Interviewer: We begin with an antibody Fv designed against a bacterial MIP18 family-like domain-containing protein.

The target sequence is: MINTETVLKALEDVVDPELGYSVVELGLIYRVKVEGKRVEIDFTLTSFGCPLADLLTADIEAAVRSLHPAAEPVTTLVWDPPWGPERMNEEARLDLGYPV

The starting design is: VH: QVQLVQSGAEVKKPGSSVKVSCKASGGSIRYYKTHWVRQAPGQGLEWMGGILPIFGFADYNQRFKGRVTITADESTSTAYMELSSLRSEDTAVYYCARDEIRRRSPDSRDYWGQGTLVTVSS VL: DIVMTQTPLSLSVTPGQPASISCRSSQSVEFSPGNNRLHWYLQKPGQSPQLLIYFASNRASGVPDRFSGSGSGTDFTLKISRVEAEDVGVYYCMQILYDPPTFGQGTKLEIK

The predicted pose of the binder on its target:
Amino acid sequence: MINTETVLKALEDVVDPELGYSVVELGLIYRVKVEGKRVEIDFTLTSFGCPLADLLTADIEAAVRSLHPAAEPVTTLVWDPPWGPERMNEEARLDLGYPV
Amino acid sequence: QVQLVQSGAEVKKPGSSVKVSCKASGGSIRYYKTHWVRQAPGQGLEWMGGILPIFGFADYNQRFKGRVTITADESTSTAYMELSSLRSEDTAVYYCARDEIRRRSPDSRDYWGQGTLVTVSS
Amino acid sequence: DIVMTQTPLSLSVTPGQPASISCRSSQSVEFSPGNNRLHWYLQKPGQSPQLLIYFASNRASGVPDRFSGSGSGTDFTLKISRVEAEDVGVYYCMQILYDPPTFGQGTKLEIK
């Protein structure tokens, strides 16, 4: 079943290979919109690192397709609003060295 | 293996500034937080601040508010700490440390530079 | 700032004997059950500090198994089951939950 909850759960498996935390934990997923099998995802990056954009796009789309073979992911890299560390889940923020 | 090499010892006058470098070998500094910790003679350790270059900003101990600037240059794998308006009580060994501690990593460890003695005397 | 209080401040130990160092924080450093944001460091004479124990009870890479950490909340203990000559130095606990991170005042270990 494809809905916002199942999509976000699947995205927990999409890990930034350098930081070792998921795109969900890092607060990189800005929007999820599900219309049947069409899944729109807006995501961002923590900084200006362009090599990870293509990798994370591919992994996000693969995670969506894992929910159903006919799923149609539509990913968009966005920069507004700018990402900040407050978007991270608190444990990831602490692990990366930013105390409360 | 990562190795952190710091710039050499400095003697400074009160009111001046010092900039200490910390060059990492064996890997990118982009994905790991570099901390700055100082130790006055015969004293304990005091955290000054740090930077995680992929996030693009530094954080600071408010005790040093306005006097410390921490930066990183990914192209040279070097972090910097600059302390301004030096006082005699800023005489200390200044360490950089790289935090590779992750709750989900079985190989958690840290790396420390050799330390840089900064002496502030009038 | 969170105050980290170590006891004792110095220890003199016969080689092969156990040692125990206590660290108490002014507020709990347990983020969630079992998740204690406390590290232990050793600074050997003339050297930089090195990580021994992370998150209260986990040995850092390369640390001998004679070192162990325990405790939760506000009370933590570092134990050395059999002290060796290479263990001399100053031991520090550090909390990394609250801004700013803070160290204990240190415990000097000597061989007698």

How does it sit?

Designer: Numbering sequentially along each chain, VH F55 nestles among target T46, W83, M88 and Y98, and VH K33 hydrogen-bonds to the backbone of target G97. VH CDR1 also meets the target loop carrying E18 and L19. Arginines in VH CDR3 and VL CDR1 pair with target E25, E91 and D95, while VL CDR3 lies along the target's last residues, P99 and V100. Every structure and binding outcome here is computed, not measured. Each mutant is compared with the best design so far, called the template.

Interviewer: VH Y31 rests against target E18 and L19. What does VH Y31D do?

Designer: Predicted affinity is essentially unchanged. The aspartate loses target L19 and puts a negative charge beside target E18, while VH R30 gains a salt bridge to that glutamate. These effects may cancel.

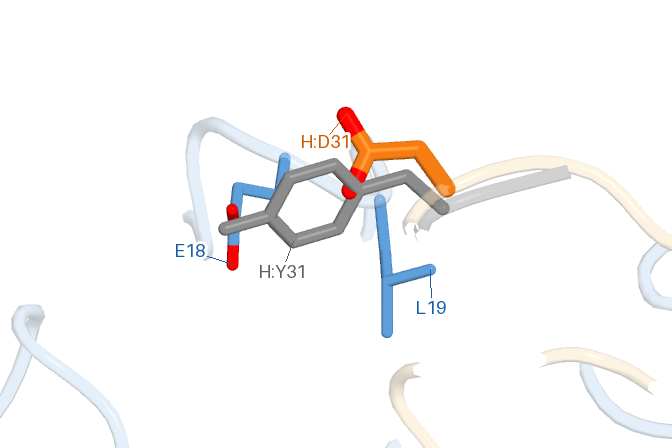
VH Y31D beside target E18 and L19, with the old side chain gray, the new one orange and target residues blue. Here and below, any dashes link polar atoms that lie close in one sampled model; the text goes by what most predictions agree on, which may be fewer bonds.

Interviewer: And VL P101L, where the proline touches target P99?

Designer: It scores level with the template. Leucine keeps that contact and finds no new partner, so the starting design stays.

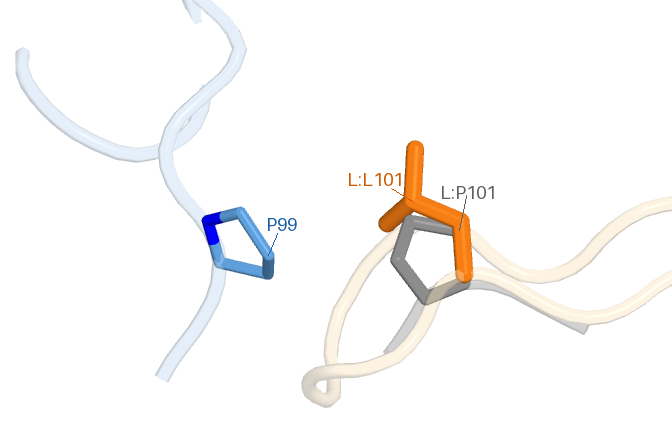
VL P101L with target P99.

Interviewer: Back at the tyrosine facing target E18 and L19, how does VH Y31T fare?

Designer: Predicted affinity increases, and this becomes the template. Threonine touches both residues, VH R30 trades its hydrogen bond to target S47 for a salt bridge with target E18, and VH I54 also reaches that glutamate. A small, neutral side chain probably makes room for this pairing without giving up target L19, as aspartate does.

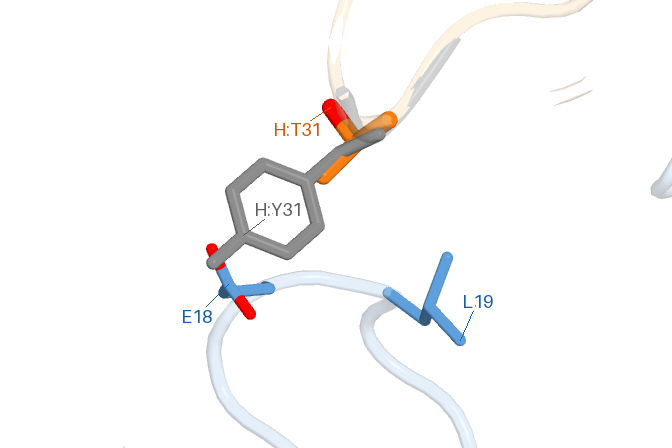
VH Y31T with target E18 and L19.

Interviewer: VL D99 lies against target P99 and shares a backbone hydrogen bond with target V100. What about VL D99W?

Designer: Predicted binding is about the same. Both contacts persist, and a bond between backbones need not depend on the side chain.

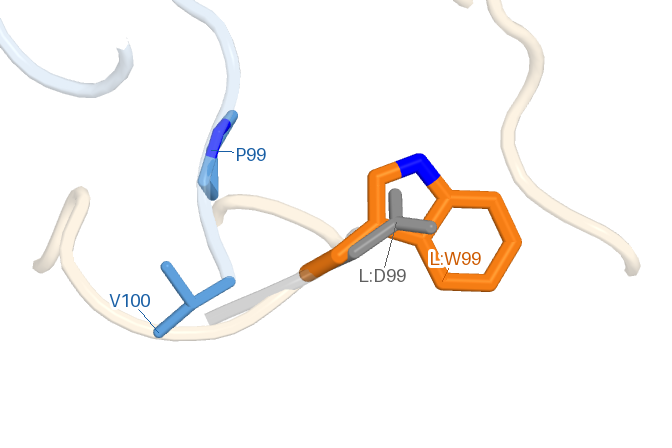
VL D99W with target P99 and V100.

Interviewer: Suppose both neighbors of target P99 change together, as VL D99S and VL P101L.

Designer: That mutant also ties with the template. Serine and leucine preserve the old residues' contacts, which suggests both positions are tolerant. Neither change is kept.

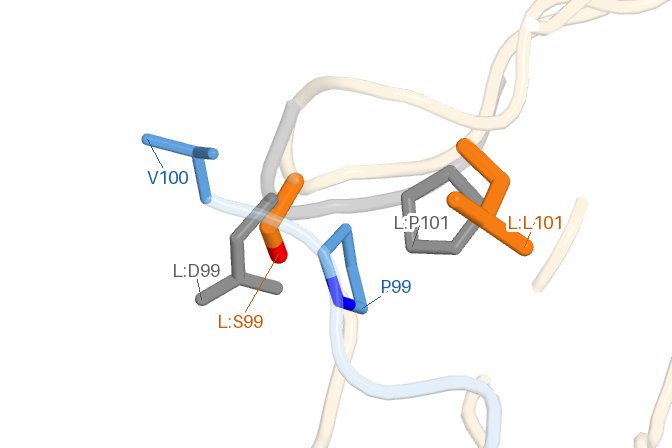
VL D99S and VL P101L with target P99 and V100.

Interviewer: Next are VH K33T, F55Y and R104Y. The lysine touches target G97 and Y98, the phenylalanine sits by target W83, and the arginine meets target Y21 and E25.

Designer: Predicted binding is far weaker. VH Y55 contacts target P85, R93 and Y98, leaving T46, W83 and M88. VH T33 bonds to the backbone of target L96 instead of G97, and VH Y104 replaces the salt bridge to target E25 with a hydrogen bond. Vacating the largely hydrophobic pocket is a plausible cause, but the three changes cannot be separated.

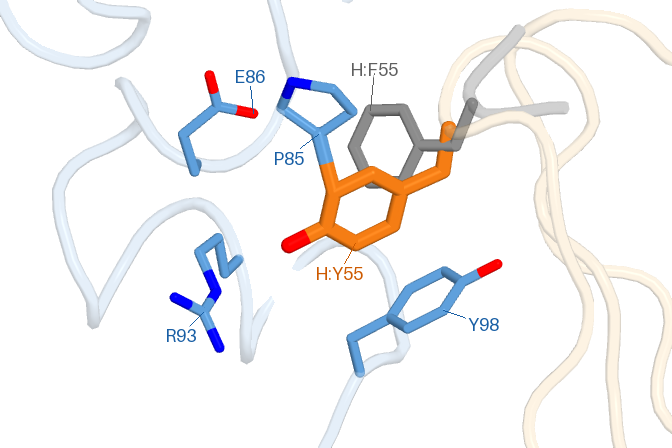
VH F55Y with target P85, E86, R93 and Y98, the old binder laid onto the new pose.

Interviewer: What if VH T31H replaces the threonine against target E18 and L19?

Designer: Predicted affinity decreases. Histidine still touches both, but VH R30 and VH I54 lose their hold on target E18, salt bridge included. A ring here, like the starting tyrosine, seems to obstruct that arrangement.

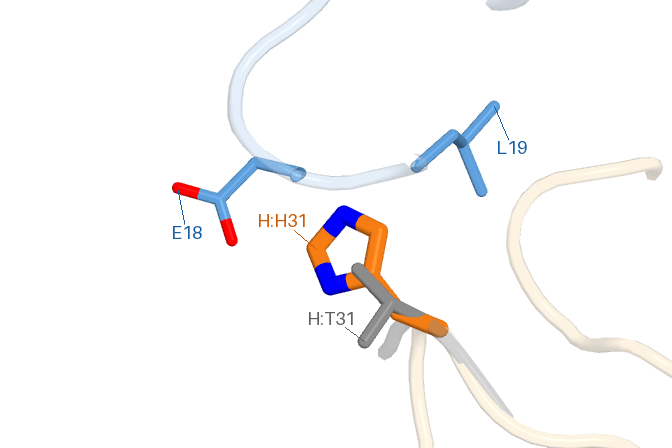
VH T31H with target E18 and L19.

Interviewer: VH R109 has no stable target contact. How does VH R109Q do alongside VL D99S, beside target P99 and V100?

Designer: Predicted affinity holds steady. The glutamine finds no partner either, and the serine keeps the aspartate's contacts. The template stays.

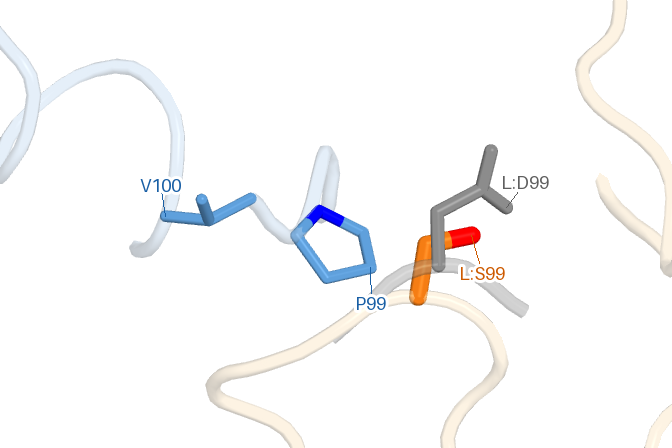
VL D99S with target P99 and V100.

Interviewer: Now take VH K33H with VL R37I. The lysine meets target G97 and Y98, while the arginine touches target L94 and forms salt bridges with target E91 and D95.

Designer: The pair scores on a par with the template and is not carried forward. Histidine keeps target Y98 and bonds to the backbone of target L96. Isoleucine retains only target L94, while VH R102 and R103 gain hydrogen bonds to target D95. The lost salt bridges may be dispensable, or the new bonds may compensate.

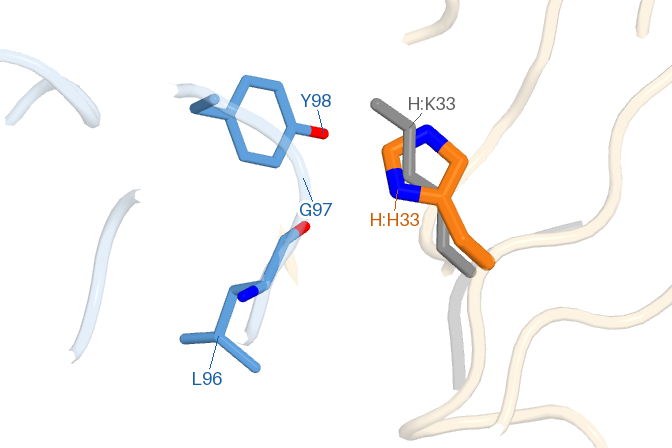
VH K33H with target L96, G97 and Y98.

Interviewer: What of VH T31K, facing target E18 and L19, plus VL Y98H, where the tyrosine touches target V100?

Designer: Together they are predicted to diminish binding. Lysine touches target E18 without forming a salt bridge and loses target L19. Histidine only grazes target P99, and the backbone bond between VL D99 and target V100 disappears. Either site could be responsible.

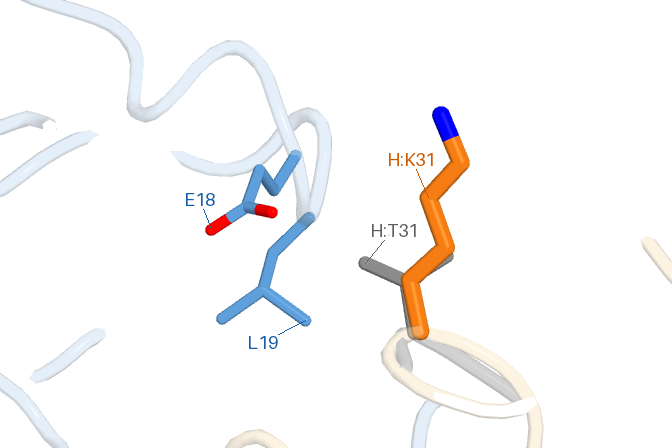
VH T31K with target E18 and L19.

Interviewer: VH D99F and VH S105Y replace two residues with no lasting target contact. What happens?

Designer: This mutant scores above the template and replaces it. VH F99 still has no regular partner, and VH Y105 just brushes target G20. The backbone of VH R103 gains a hydrogen bond to target D95, but some packing is lost elsewhere, so the contacts do not really explain the gain.

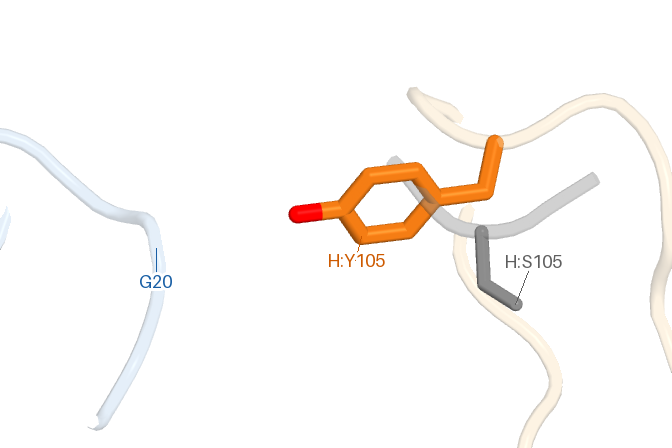
VH S105Y with target G20.

Interviewer: In that template, VH L52 touches target Y98, and VL L97 touches target L94 and bonds to the backbone of target V100. How about VH L52K with VL L97F?

Designer: Predicted binding hardly moves. Lysine adds a hydrogen bond to the backbone of target L96, and phenylalanine adds packing against target V100. Losses elsewhere, including the salt bridge from VH R103 to target E91, may offset these.

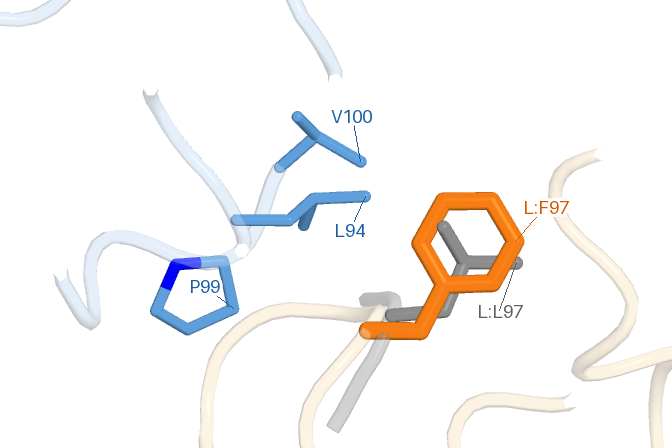
VL L97F with target L94, P99 and V100.

Interviewer: Consider VH R103K, VL R37Y and VL D99Y. Both arginines pair with target E91, the VL one also meets target L94 and D95, and the aspartate adjoins target P99 and V100.

Designer: Predicted binding is stronger, so all three enter the template. VH K103 touches target E91 without a salt bridge, VL Y37 rests on target L94, and VL Y99 keeps the aspartate's contacts. Meanwhile VH R104 gains a salt bridge to target E91 and a backbone hydrogen bond to target D95, and VH Y105 bonds to the backbone of target G20. The benefit may come from VH CDR3 settling more closely, though no single change can claim it.

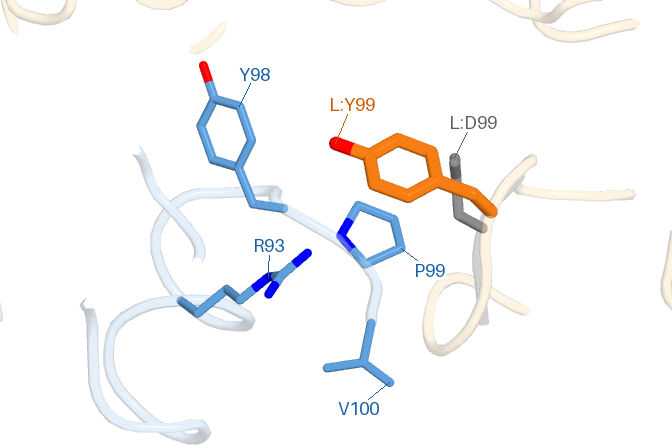
VL D99Y with target R93, Y98, P99 and V100.

Interviewer: VH F57 leans on target P85. What does VH F57L give?

Designer: There is no appreciable shift in predicted affinity. Leucine makes the same contact, so an aromatic ring seems unnecessary here. The template keeps its phenylalanine.

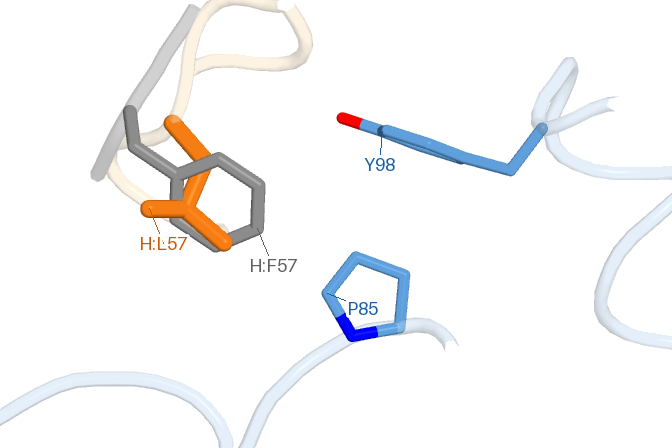
VH F57L with target P85 and Y98.

Interviewer: And VH F55W with VH D59F? The phenylalanine sits among target T46, W83, M88 and Y98, and the aspartate only skims that tyrosine.

Designer: Predicted affinity decreases sharply. Tryptophan reaches target L19 and P85 but loses target Y98, as do VH K33 and L52. VH F59 now lies against target Y98 and P99. The added bulk at either position may disturb the fit around that tyrosine, despite the new contacts.

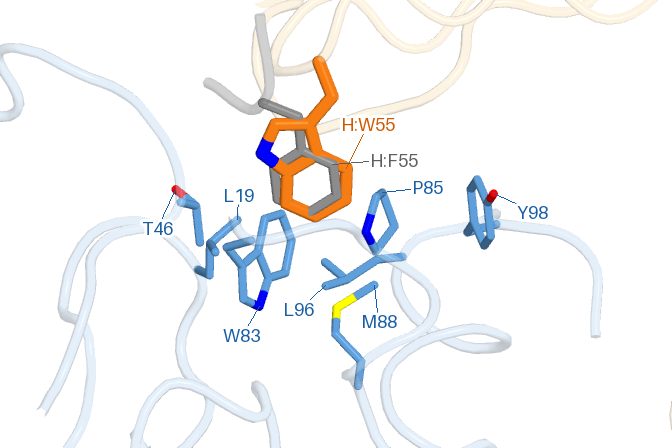
VH F55W with target L19, T46, W83, P85, M88, L96 and Y98.

Interviewer: What about VH F55S in that same pocket, with VL L97I, where the leucine touches target L94 and V100?

Designer: It scores below the template. Serine touches target W83 and hydrogen-bonds to target Y98, but loses target T46 and M88. Isoleucine keeps the backbone bond to target V100 while losing the packing there. An underfilled pocket is a likely cost, though the VL change may contribute.

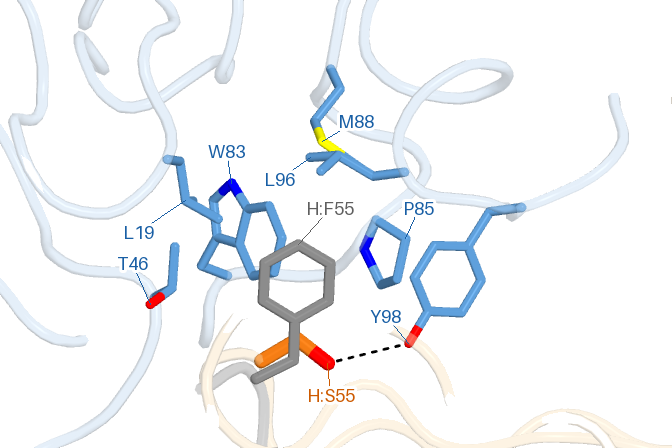
VH F55S among target residues including T46, W83, M88 and Y98.

Interviewer: How do VH K33Y and VL Y37F fare? The lysine meets target G97 and Y98, and the tyrosine touches target L94.

Designer: They are predicted to diminish binding greatly. Both new rings keep the packing, but the hydrogen bond to the backbone of target G97 is gone, and VH K103 and R104 lose their contacts with target E91. Those losses may matter together, since the earlier mutant with VH K33H swaps the same bond for a neighboring one at no evident cost. Neither change is isolated here.

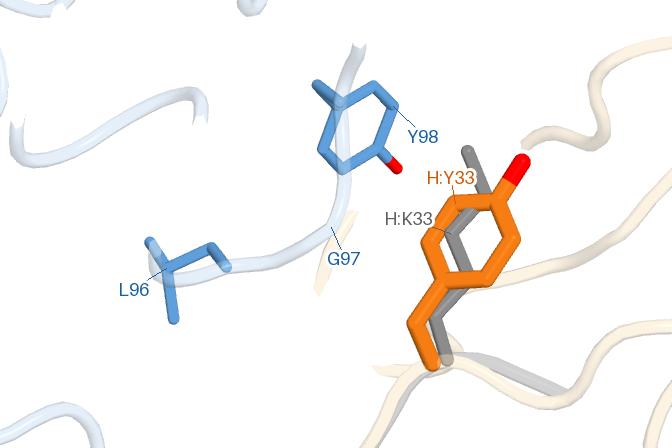
VH K33Y with target L96, G97 and Y98.

Interviewer: And VH F55L, in the pocket by target W83 and M88, with VL Y98W, against target V100?

Designer: Predicted binding is weaker. Leucine keeps target T46, W83 and Y98 but misses M88, while tryptophan still touches target V100. Leucine probably fills the pocket less well than phenylalanine, although the tryptophan could share the blame.

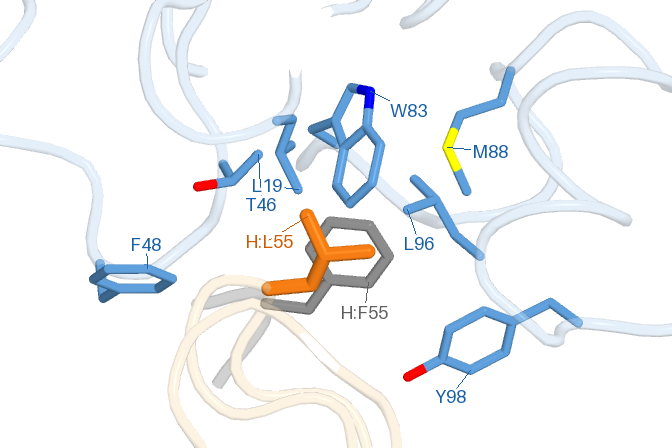
VH F55L among target residues including T46, W83, M88 and Y98.

Interviewer: Which design comes out best overall?

Designer: The template carrying VH Y31T, D99F, R103K and S105Y, with VL R37Y and D99Y. It scores far above the start, and its interface is predicted with confidence.

Its sequence is: VH: QVQLVQSGAEVKKPGSSVKVSCKASGGSIRTYKTHWVRQAPGQGLEWMGGILPIFGFADYNQRFKGRVTITADESTSTAYMELSSLRSEDTAVYYCARFEIRKRYPDSRDYWGQGTLVTVSS VL: DIVMTQTPLSLSVTPGQPASISCRSSQSVEFSPGNNYLHWYLQKPGQSPQLLIYFASNRASGVPDRFSGSGSGTDFTLKISRVEAEDVGVYYCMQILYYPPTFGQGTKLEIK

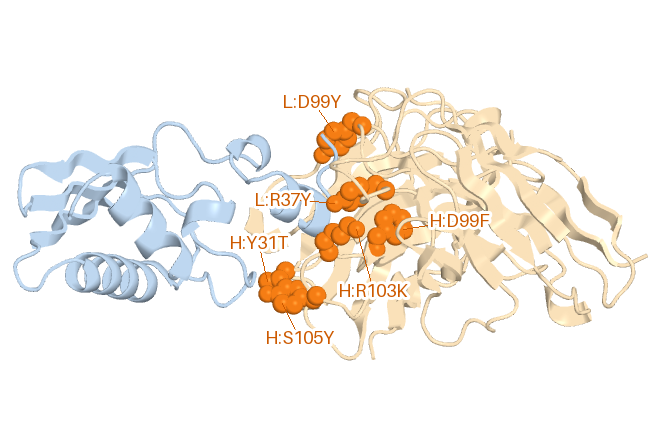
The final complex, with the target pale blue, the binder pale orange and side chains that differ from the start as orange spheres.

Interviewer: So what does this target want from a binder?

Designer: The predictions favor phenylalanine at VH 55, among target T46, W83, M88 and Y98. Every mutant replacing it scores lower, although each also carries other changes. They favor a small, neutral threonine at VH 31, which touches target L19 while VH R30 pairs with target E18, and a hydrogen-bond donor such as lysine at VH 33, aimed at the target backbone around G97.

In VH CDR3, the preferred arrangement has VH R104 pairing with target E25 and E91, and VH Y105 bonding to the backbone of target G20. VL supplies aromatic or aliphatic side chains at 31, 37 and 97 around target L94, plus backbone hydrogen bonds to target V100. VL 99, VL 101 and VH 57 tolerate the replacements seen here. The predictions argue against rings at VH 31 and, less certainly, against resizing VH 55, crowding target Y98, or giving up the polar contacts to target G97 and E91 together.